# Reshaping an antibody interface against YbeY

The starting design is an antibody Fv that sits across a helix and the neighboring strands of endoribonuclease YbeY, from the Parcubacteria group. Every structure and binding outcome here is a computed prediction, not a measurement.

Target: MSIEIVDLTKSRIDKKYFQKSGEIVLRKLKAVAENEVSLVFIGDARMRALNKKYRGIDKTTDVLSFFYGGDGPRDILGEIVISVPRARKQAKEQSYPLRRELLALFLHGILHLVGYEDETERGYKKMVEKQEEILRSLNF

Starting design: VH: QVQLQESGPGLVKPSETLSLTCTVSGFSISKYLWHWVRQAPGKGLEWLGVIFLNRSADYNTPFTSRLTISVDTSKNQFSLKLSSVTAADTAVYYCARELNFSLDHWGQGTLVTVSS VL: EIVLTQSPDFQSVTPKEKVTITCRASQSVVRHLHWYQQKPDQSPKLLIKHAKILQSGIPSRFSGSGSGTDFTLTINSLEAEDAATYYCQQNFDTDVTFGQGTKLEIK

Folding the sequences together gives this model.
């Protein structure tokens, strides 16, 4: 399992932290061992463009997930795209460190890639419980 | 199974409007992004534009003043209108579906000739 | 606009040889680079998506690599049916561009 991390912002994101954290998360979720996940950090303008194009919503958002695994279990599982400015705003509102907020968004994206859903109340509750469990286990 | 078929007049006079329709079967047109791409004889592929899920469109810069892409969900079709055509607009026109950033299904293409 | 430059424009090749086609982007497209095959008088066909993921039904002799600005399509043991024009395409933003194409012919 591997995590490829690309930072298209001017932020100094600790890529090694997210690579290690992502590998731990995927292992805990028993994801297919040969899958790869891409994590891309972007700004709000690019996020707004992606959200408009792929979700039909002409607004920025905090995270988007793209599932790529339609052709086999041994390829890139998917890509998770996070707006750093939006995450920074949310971290401030919640009184969390930026790193904690970025990790929560990344984990939320991974949970979607492995099949969790948050469209139903039961699904949302299960996703939140799993997210909190994993976050507690990651004391970075 | 998704099938895409371009239709429209094969001959258009200069200065008139080129109008094509892509008929989609096998999927609801409202769930994907849809593109028009053309290819002049002996030339490469040229992207024309895309229609988004919210039914707004984005056009390749040279075409922004002449090109309209629209959707008719009741007929499961999307259309291209290119105004003020010249001989340079003679090409094979393709419609295509976008899934996860790539164009995974293409129509068979239709040749449109612009000639007096 | 993100410009894609392919190399070579044309190559005459012998069956069973390894063929390498390159695509260079004028700015980073991360992994949002896709490869298409177009045989004479046919529509383009998706070969490789996201730089390296082989599309379903495409023979394993095709492979892709690269990230950022430099990308490669490889045909490891060319077959006669691979005579075609190959295009790279990026879709990183709402803009879409194609490379100019690489035509492969069989000797």

HC and LC mark the antibody's heavy and light chains, each numbered sequentially; unprefixed residues belong to the target.

The heavy chain gathers around the helix, where HC Glu98 pairs with Lys53 and HC Phe101 meets Tyr54, along with nearby Phe66 and Tyr68. The light chain covers the strands, with LC Val30 against Val6 and LC Arg31 pairing with Glu4 and Glu36. Each round modifies the template, the best design so far.

## Round 1: HC Glu98 to Pro, LC Leu54 to Arg, LC Phe92 to His

HC Glu98 engages Lys53 and Tyr54, LC Phe92 rests against Leu8 and Arg46, and LC Leu54 has no stable contact. The prediction for these substitutions: strongly unfavorable.

The variant cannot be placed reliably, so its contacts are unknown. Proline lacks glutamate's charge and may distort the loop, though any of the three could contribute.

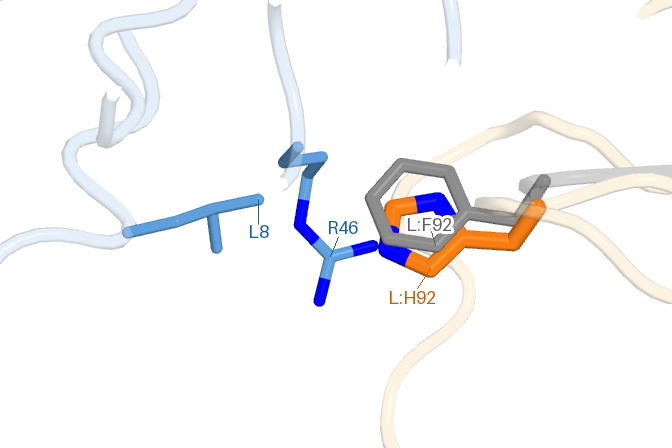
LC Phe92 to His, overlaid on the earlier pose, with the old side chain gray, the new one orange, and target Leu8 and Arg46 blue. Each close-up shows one of several predicted models, with close polar atoms joined by dashes; the text follows the consensus of the predictions, so the two can differ.

## Round 2: HC Glu98 to Asp, HC Leu103 to Phe, LC Asn91 to Gly

HC Glu98 and LC Asn91 both hold Lys53, while HC Leu103 makes no lasting contact. With these substitutions, the antibody is predicted to bind more loosely.

HC Asp98 only grazes Lys53 and Tyr54, perhaps because it is one carbon shorter. LC Gly91 bonds to Lys53 through its backbone, and LC Phe92 trades Leu8 and Arg46 for Leu50.

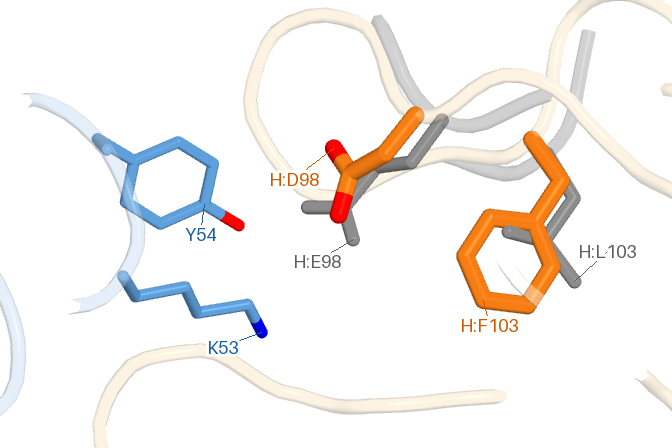
HC Glu98 to Asp and HC Leu103 to Phe, with target Lys53 and Tyr54.

## Round 3: HC Phe52 to Val, LC Arg31 to Lys, LC Ser56 to Leu

HC Phe52 lies against Lys52 and Lys53, LC Arg31 pairs with Glu4 and Glu36, and LC Ser56 brushes Asp71. Judged against the template, modeled binding is about the same.

LC Lys31 keeps both salt bridges, suggesting that either positive side chain serves. HC Val52 gives up most of its packing, and LC Leu56 stays peripheral. The template stands.

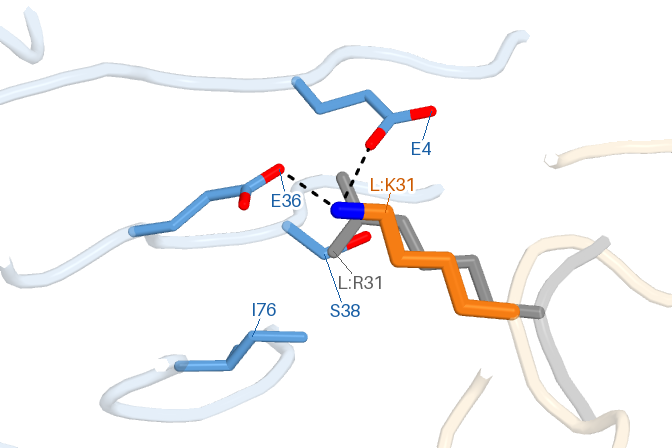
LC Arg31 to Lys, with target Glu4, Glu36 and Ile76.

## Round 4: HC Glu98 to Asp, LC Asn91 to Gly, LC Thr94 to Asn

Two partners of Lys53 change again, now alongside LC Thr94, which skims Ala49. According to the prediction, the antibody becomes much worse at holding the target.

Yet HC Asp98 keeps its bonds to Lys53 and Tyr54, the LC Gly91 backbone bonds to Lys53, and LC Asn94 remains marginal. Some packing on Ile76 disappears, but the contacts don't explain so large a drop.

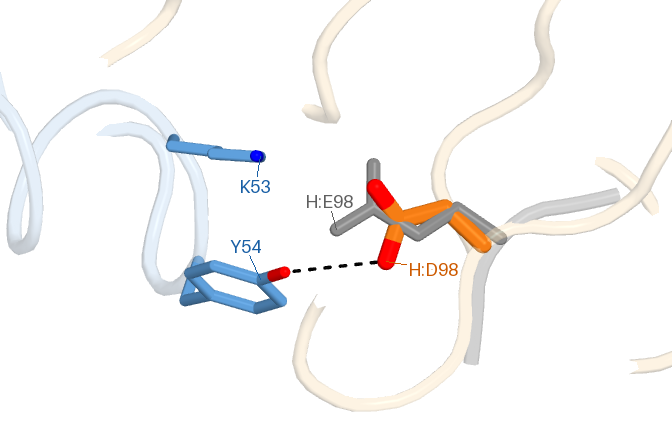
HC Glu98 to Asp, with target Lys53 and Tyr54.

## Round 5: HC Trp34 to Ser, HC Arg55 to Lys, HC Glu98 to Asp

Of these three, only HC Glu98 consistently touches the target, at Lys53 and Tyr54. The computed effect on binding is unfavorable.

HC Asp98 retains Tyr54 but loses the salt bridge, and HC Phe101 leaves Tyr68. Removing a bulky tryptophan may also weaken the support beneath the loops.

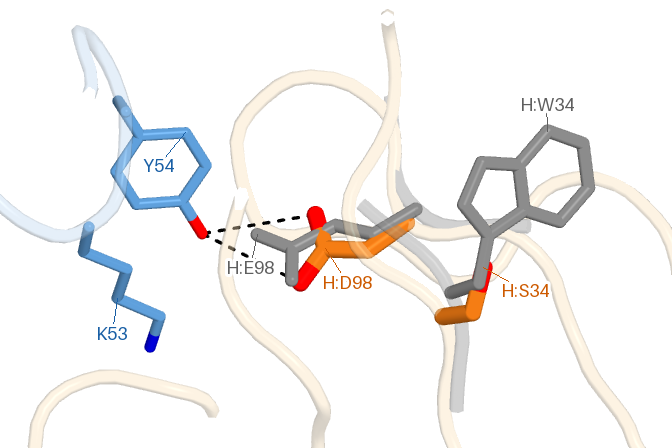
HC Glu98 to Asp and HC Trp34 to Ser, with target Lys53 and Tyr54.

## Round 6: HC Phe52 to His, LC Val30 to Ile

HC Phe52 covers Lys52 and Lys53, and LC Val30 touches Val6. Once both are replaced, the antibody is expected to bind more tightly, and this becomes the template.

HC His52 keeps Lys53, while the larger LC Ile30 shifts to Val40. HC Leu53 gains Tyr54, HC Asn100 gains Phe66, and LC Lys49 bonds to the Tyr68 backbone, so the benefit may come from the whole interface resettling.

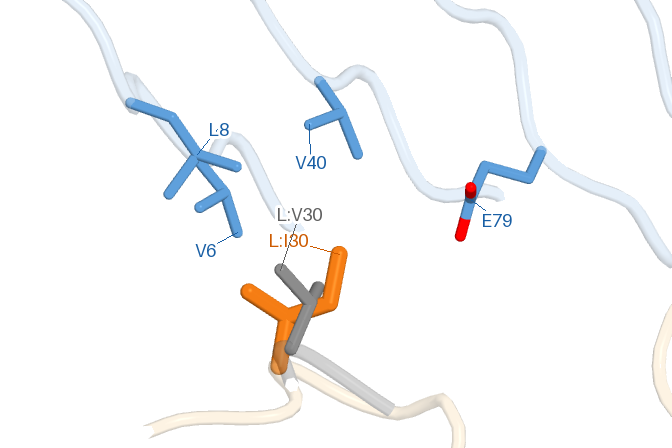
LC Val30 to Ile, with target Val6, Leu8 and Val40.

## Round 7: LC Lys52 to Thr, LC Asn91 to Gln, LC Asp93 to Phe

LC Lys52 pairs with Glu36, LC Asn91 bonds to Lys53, and LC Asp93 now has no stable partner. Relative to the template, predicted binding is diminished.

LC Phe93 reaches Leu8, Arg46 and Leu50, and LC Thr52 bonds to Asp75 and the Arg74 backbone. However, its salt bridge is gone and LC Gln91 only brushes Lys53, losses that may outweigh the gains.

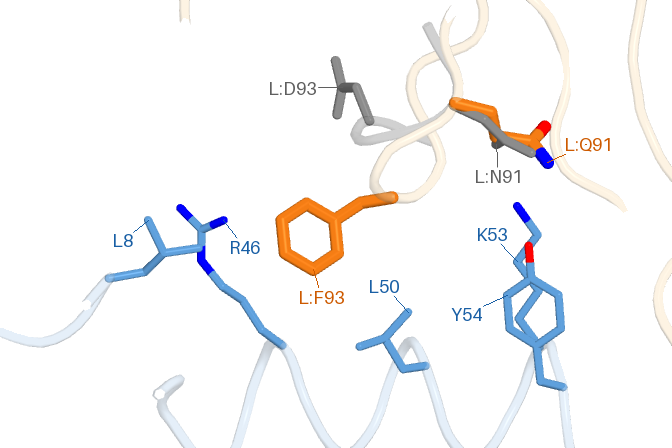
LC Asp93 to Phe and LC Asn91 to Gln, with target Leu8, Arg46, Leu50 and Lys53.

## Round 8: LC Asn91 to Gln, LC Asp93 to Phe

The same Lys53 partner and unpaired aspartate change, with LC Lys52 left alone. The prediction has this antibody holding the target less well.

LC Gln91 bonds to Lys53, and LC Phe93 nestles among Leu8, Ile42, Arg46 and Leu50. Contacts with Phe66, Tyr68 and Glu36 are lost elsewhere, so the local fit may come at the wider interface's expense.

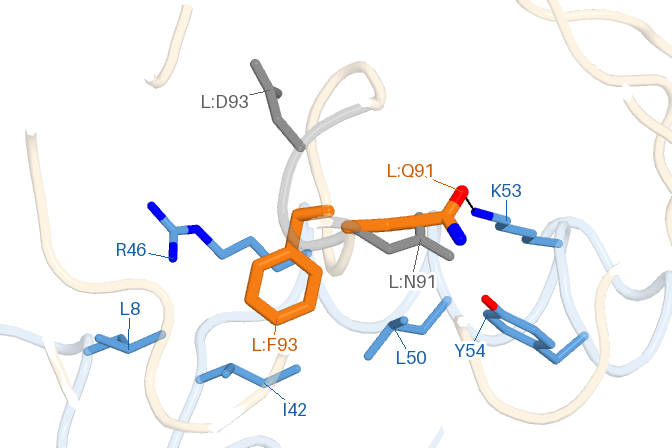
LC Asp93 to Phe and LC Asn91 to Gln, with target Ile42, Arg46, Leu50 and Lys53.

## Round 9: HC Leu99 to Asp, LC Lys52 to Thr, LC Asp93 to Phe

HC Leu99 and LC Asp93 lack stable contacts, while LC Lys52 pairs with Glu36. The modeled effect is favorable, and all three substitutions enter the template.

LC Phe93 leans on Arg46, LC Thr52 grazes Arg74 and Asp75, and HC Leu53 gains a backbone hydrogen bond with Lys53. HC Asp99 finds no partner. The contrast with round 7 could reflect an indirect effect of that aspartate, the retention of LC Asn91, or both.

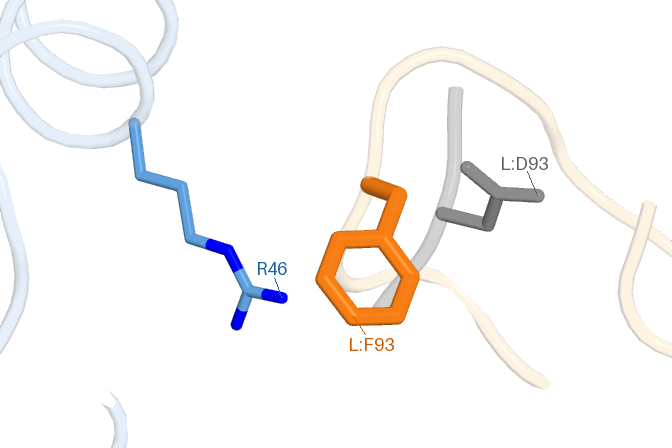
LC Asp93 to Phe, with target Arg46.

## Round 10: HC Arg55 to Gly, HC Ser56 to Asp, LC Asn91 to Gln

HC Arg55 has no regular partner, HC Ser56 skims Lys52, and LC Asn91 now only brushes Lys53 and Tyr54. The variant is predicted to bind more tightly and becomes the template.

HC Asp56 forms a salt bridge with Lys52, and LC Gln91 bonds to Lys53. A more negative loop plausibly suits this lysine-rich helix. Glutamine also appears in two weaker variants, so its own contribution is uncertain.

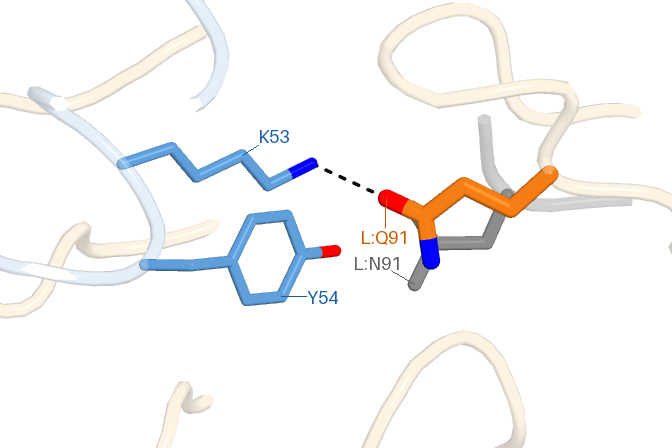
LC Asn91 to Gln, with target Lys53 and Tyr54.

## Round 11: HC Leu33 to Thr, HC Asn54 to Met, LC Ile30 to Leu

HC Leu33 touches Lys53 and Tyr54, HC Asn54 meets Lys52 and Gly56, and LC Ile30 spans Val6 and Val40. Against the template, computed binding falls sharply.

HC Thr33 loses Tyr54, HC Met54 loses Lys52, and the HC Leu53 backbone bond disappears. LC Leu30 keeps both valines, making the heavy chain the likelier cause.

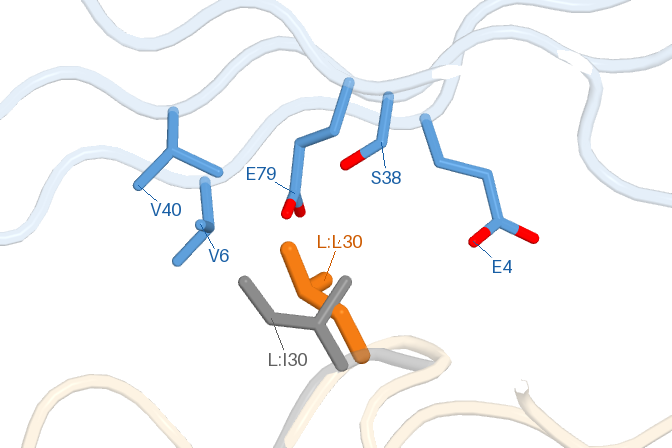
LC Ile30 to Leu, with target Val6, Ser38 and Val40.

## Round 12: LC Ile30 to Val, LC Phe93 to Asp

LC Ile30 covers Val6 and Val40, and LC Phe93 now sits against Leu50, Glu79 and Val81. Restoring both starting residues makes the predicted hold far weaker.

LC Val30 reaches only Val6, and LC Asp93 scarcely meets Arg46. Lost hydrophobic packing is a likely reason, and aspartate would be a poor neighbor for Glu79.

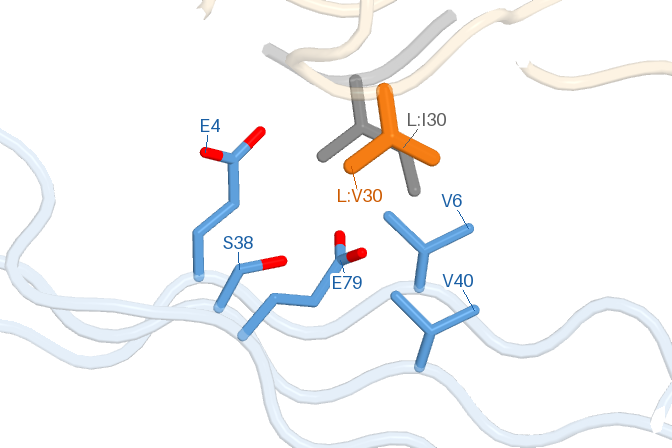
LC Ile30 to Val, with target Val6, Val40 and Glu79.

## Round 13: HC Leu53 to Arg, HC Phe101 to Tyr, LC Phe92 to Pro

HC Leu53 runs along Lys53, Tyr54 and Arg55; HC Phe101 touches Tyr54, Phe66 and Tyr68; LC Phe92 covers Leu8. The predicted effect: strongly unfavorable.

HC Arg53 bonds to the Tyr54 backbone, HC Tyr101 keeps only Tyr54, and LC Pro92 moves to Leu50 and Tyr54. The HC Asp56 salt bridge also breaks. Added positive charge beside a basic helix and reduced aromatic packing may both hurt.

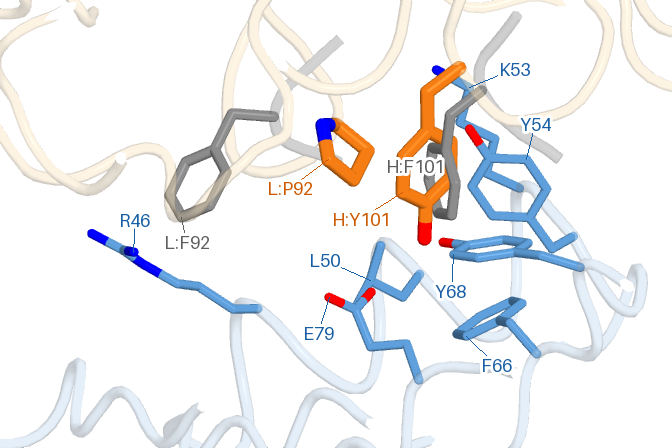
HC Phe101 to Tyr and LC Phe92 to Pro, with target Leu50, Tyr54, Phe66 and Tyr68.

## Round 14: HC Phe101 to Tyr, LC Ile53 to Thr

HC Phe101 sits among its three aromatic partners, and LC Ile53 touches Gly70, Asp75 and Ile76. With both replaced, the antibody is expected to bind more loosely.

HC Tyr101 again loses Phe66, hinting that the hydroxyl fits poorly. LC Thr53 keeps only Asp75, so either substitution could be responsible.

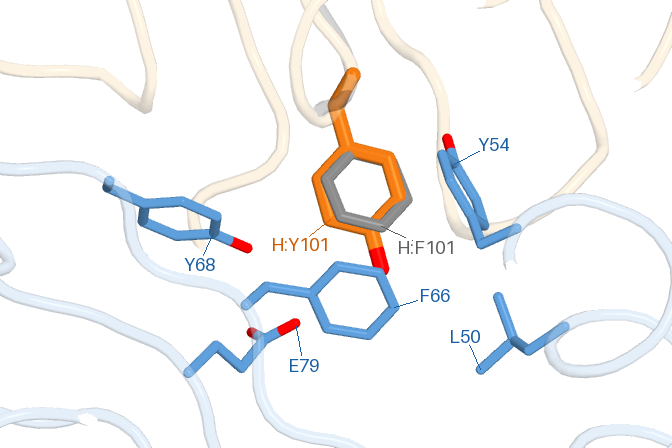
HC Phe101 to Tyr, with target Tyr54, Phe66 and Tyr68.

## Round 15: HC Asn100 to Asp, LC Ile30 to Ala

HC Asn100 bonds to the Phe67 backbone and touches Tyr68, while LC Ile30 spans Val6 and Val40. Modeled binding is essentially unchanged from the template, which stays.

HC Asp100 shifts to Phe66, and LC Ala30 only grazes Val6. Either bulk at LC position 30 is dispensable or the two substitutions offset each other.

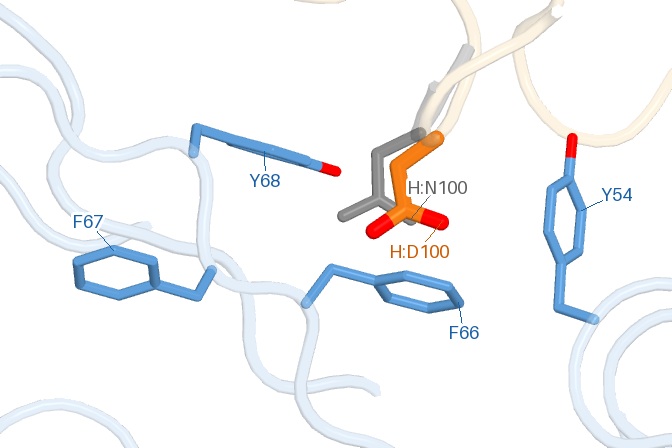
HC Asn100 to Asp, with target Phe66, Phe67 and Tyr68.

## What YbeY wants from a binder

The best design comes from round 10, with predicted binding far better than at the start. It carries HC Phe52 to His, HC Arg55 to Gly, HC Ser56 to Asp, HC Leu99 to Asp, LC Val30 to Ile, LC Lys52 to Thr, LC Asn91 to Gln and LC Asp93 to Phe.

Final design: VH: QVQLQESGPGLVKPSETLSLTCTVSGFSISKYLWHWVRQAPGKGLEWLGVIHLNGDADYNTPFTSRLTISVDTSKNQFSLKLSSVTAADTAVYYCAREDNFSLDHWGQGTLVTVSS VL: EIVLTQSPDFQSVTPKEKVTITCRASQSVIRHLHWYQQKPDQSPKLLIKHATILQSGIPSRFSGSGSGTDFTLTINSLEAEDAATYYCQQQFFTDVTFGQGTKLEIK

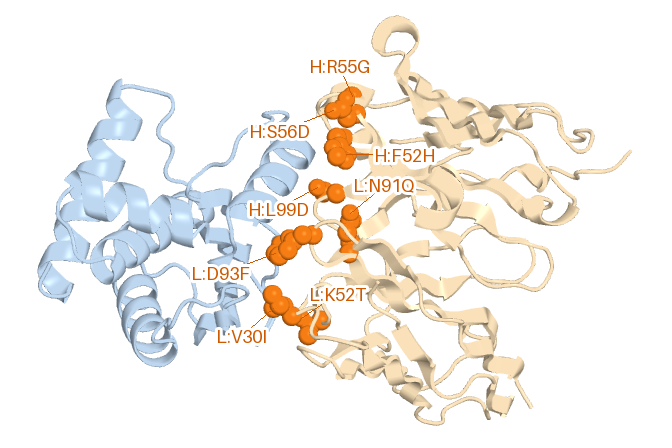
The final complex, with the target pale blue, the binder pale orange, and side chains that differ from the start as orange spheres.

Because substitutions come in groups, preferences at single positions are inferences. At the basic helix, the predictions favor acidic and polar partners: HC Asp56 for Lys52, HC Glu98 for Tyr54, and a hydrogen bond from LC position 91 to Lys53, with HC Leu33 and HC Leu53 packed alongside. Acidic Glu4 and Glu36 suit arginine or lysine at LC position 31.

The predictions also favor nonpolar rings, with HC Phe101 among Tyr54, Phe66 and Tyr68, and, in the final design's context, LC Phe93 against Leu50 and Val81. HC position 52 and LC position 30 look more tolerant. They disfavor variants that shorten HC Glu98, put proline in the contact loops, bring arginine to the basic helix, or add polarity at HC Leu33, HC Phe101 or LC Ile53.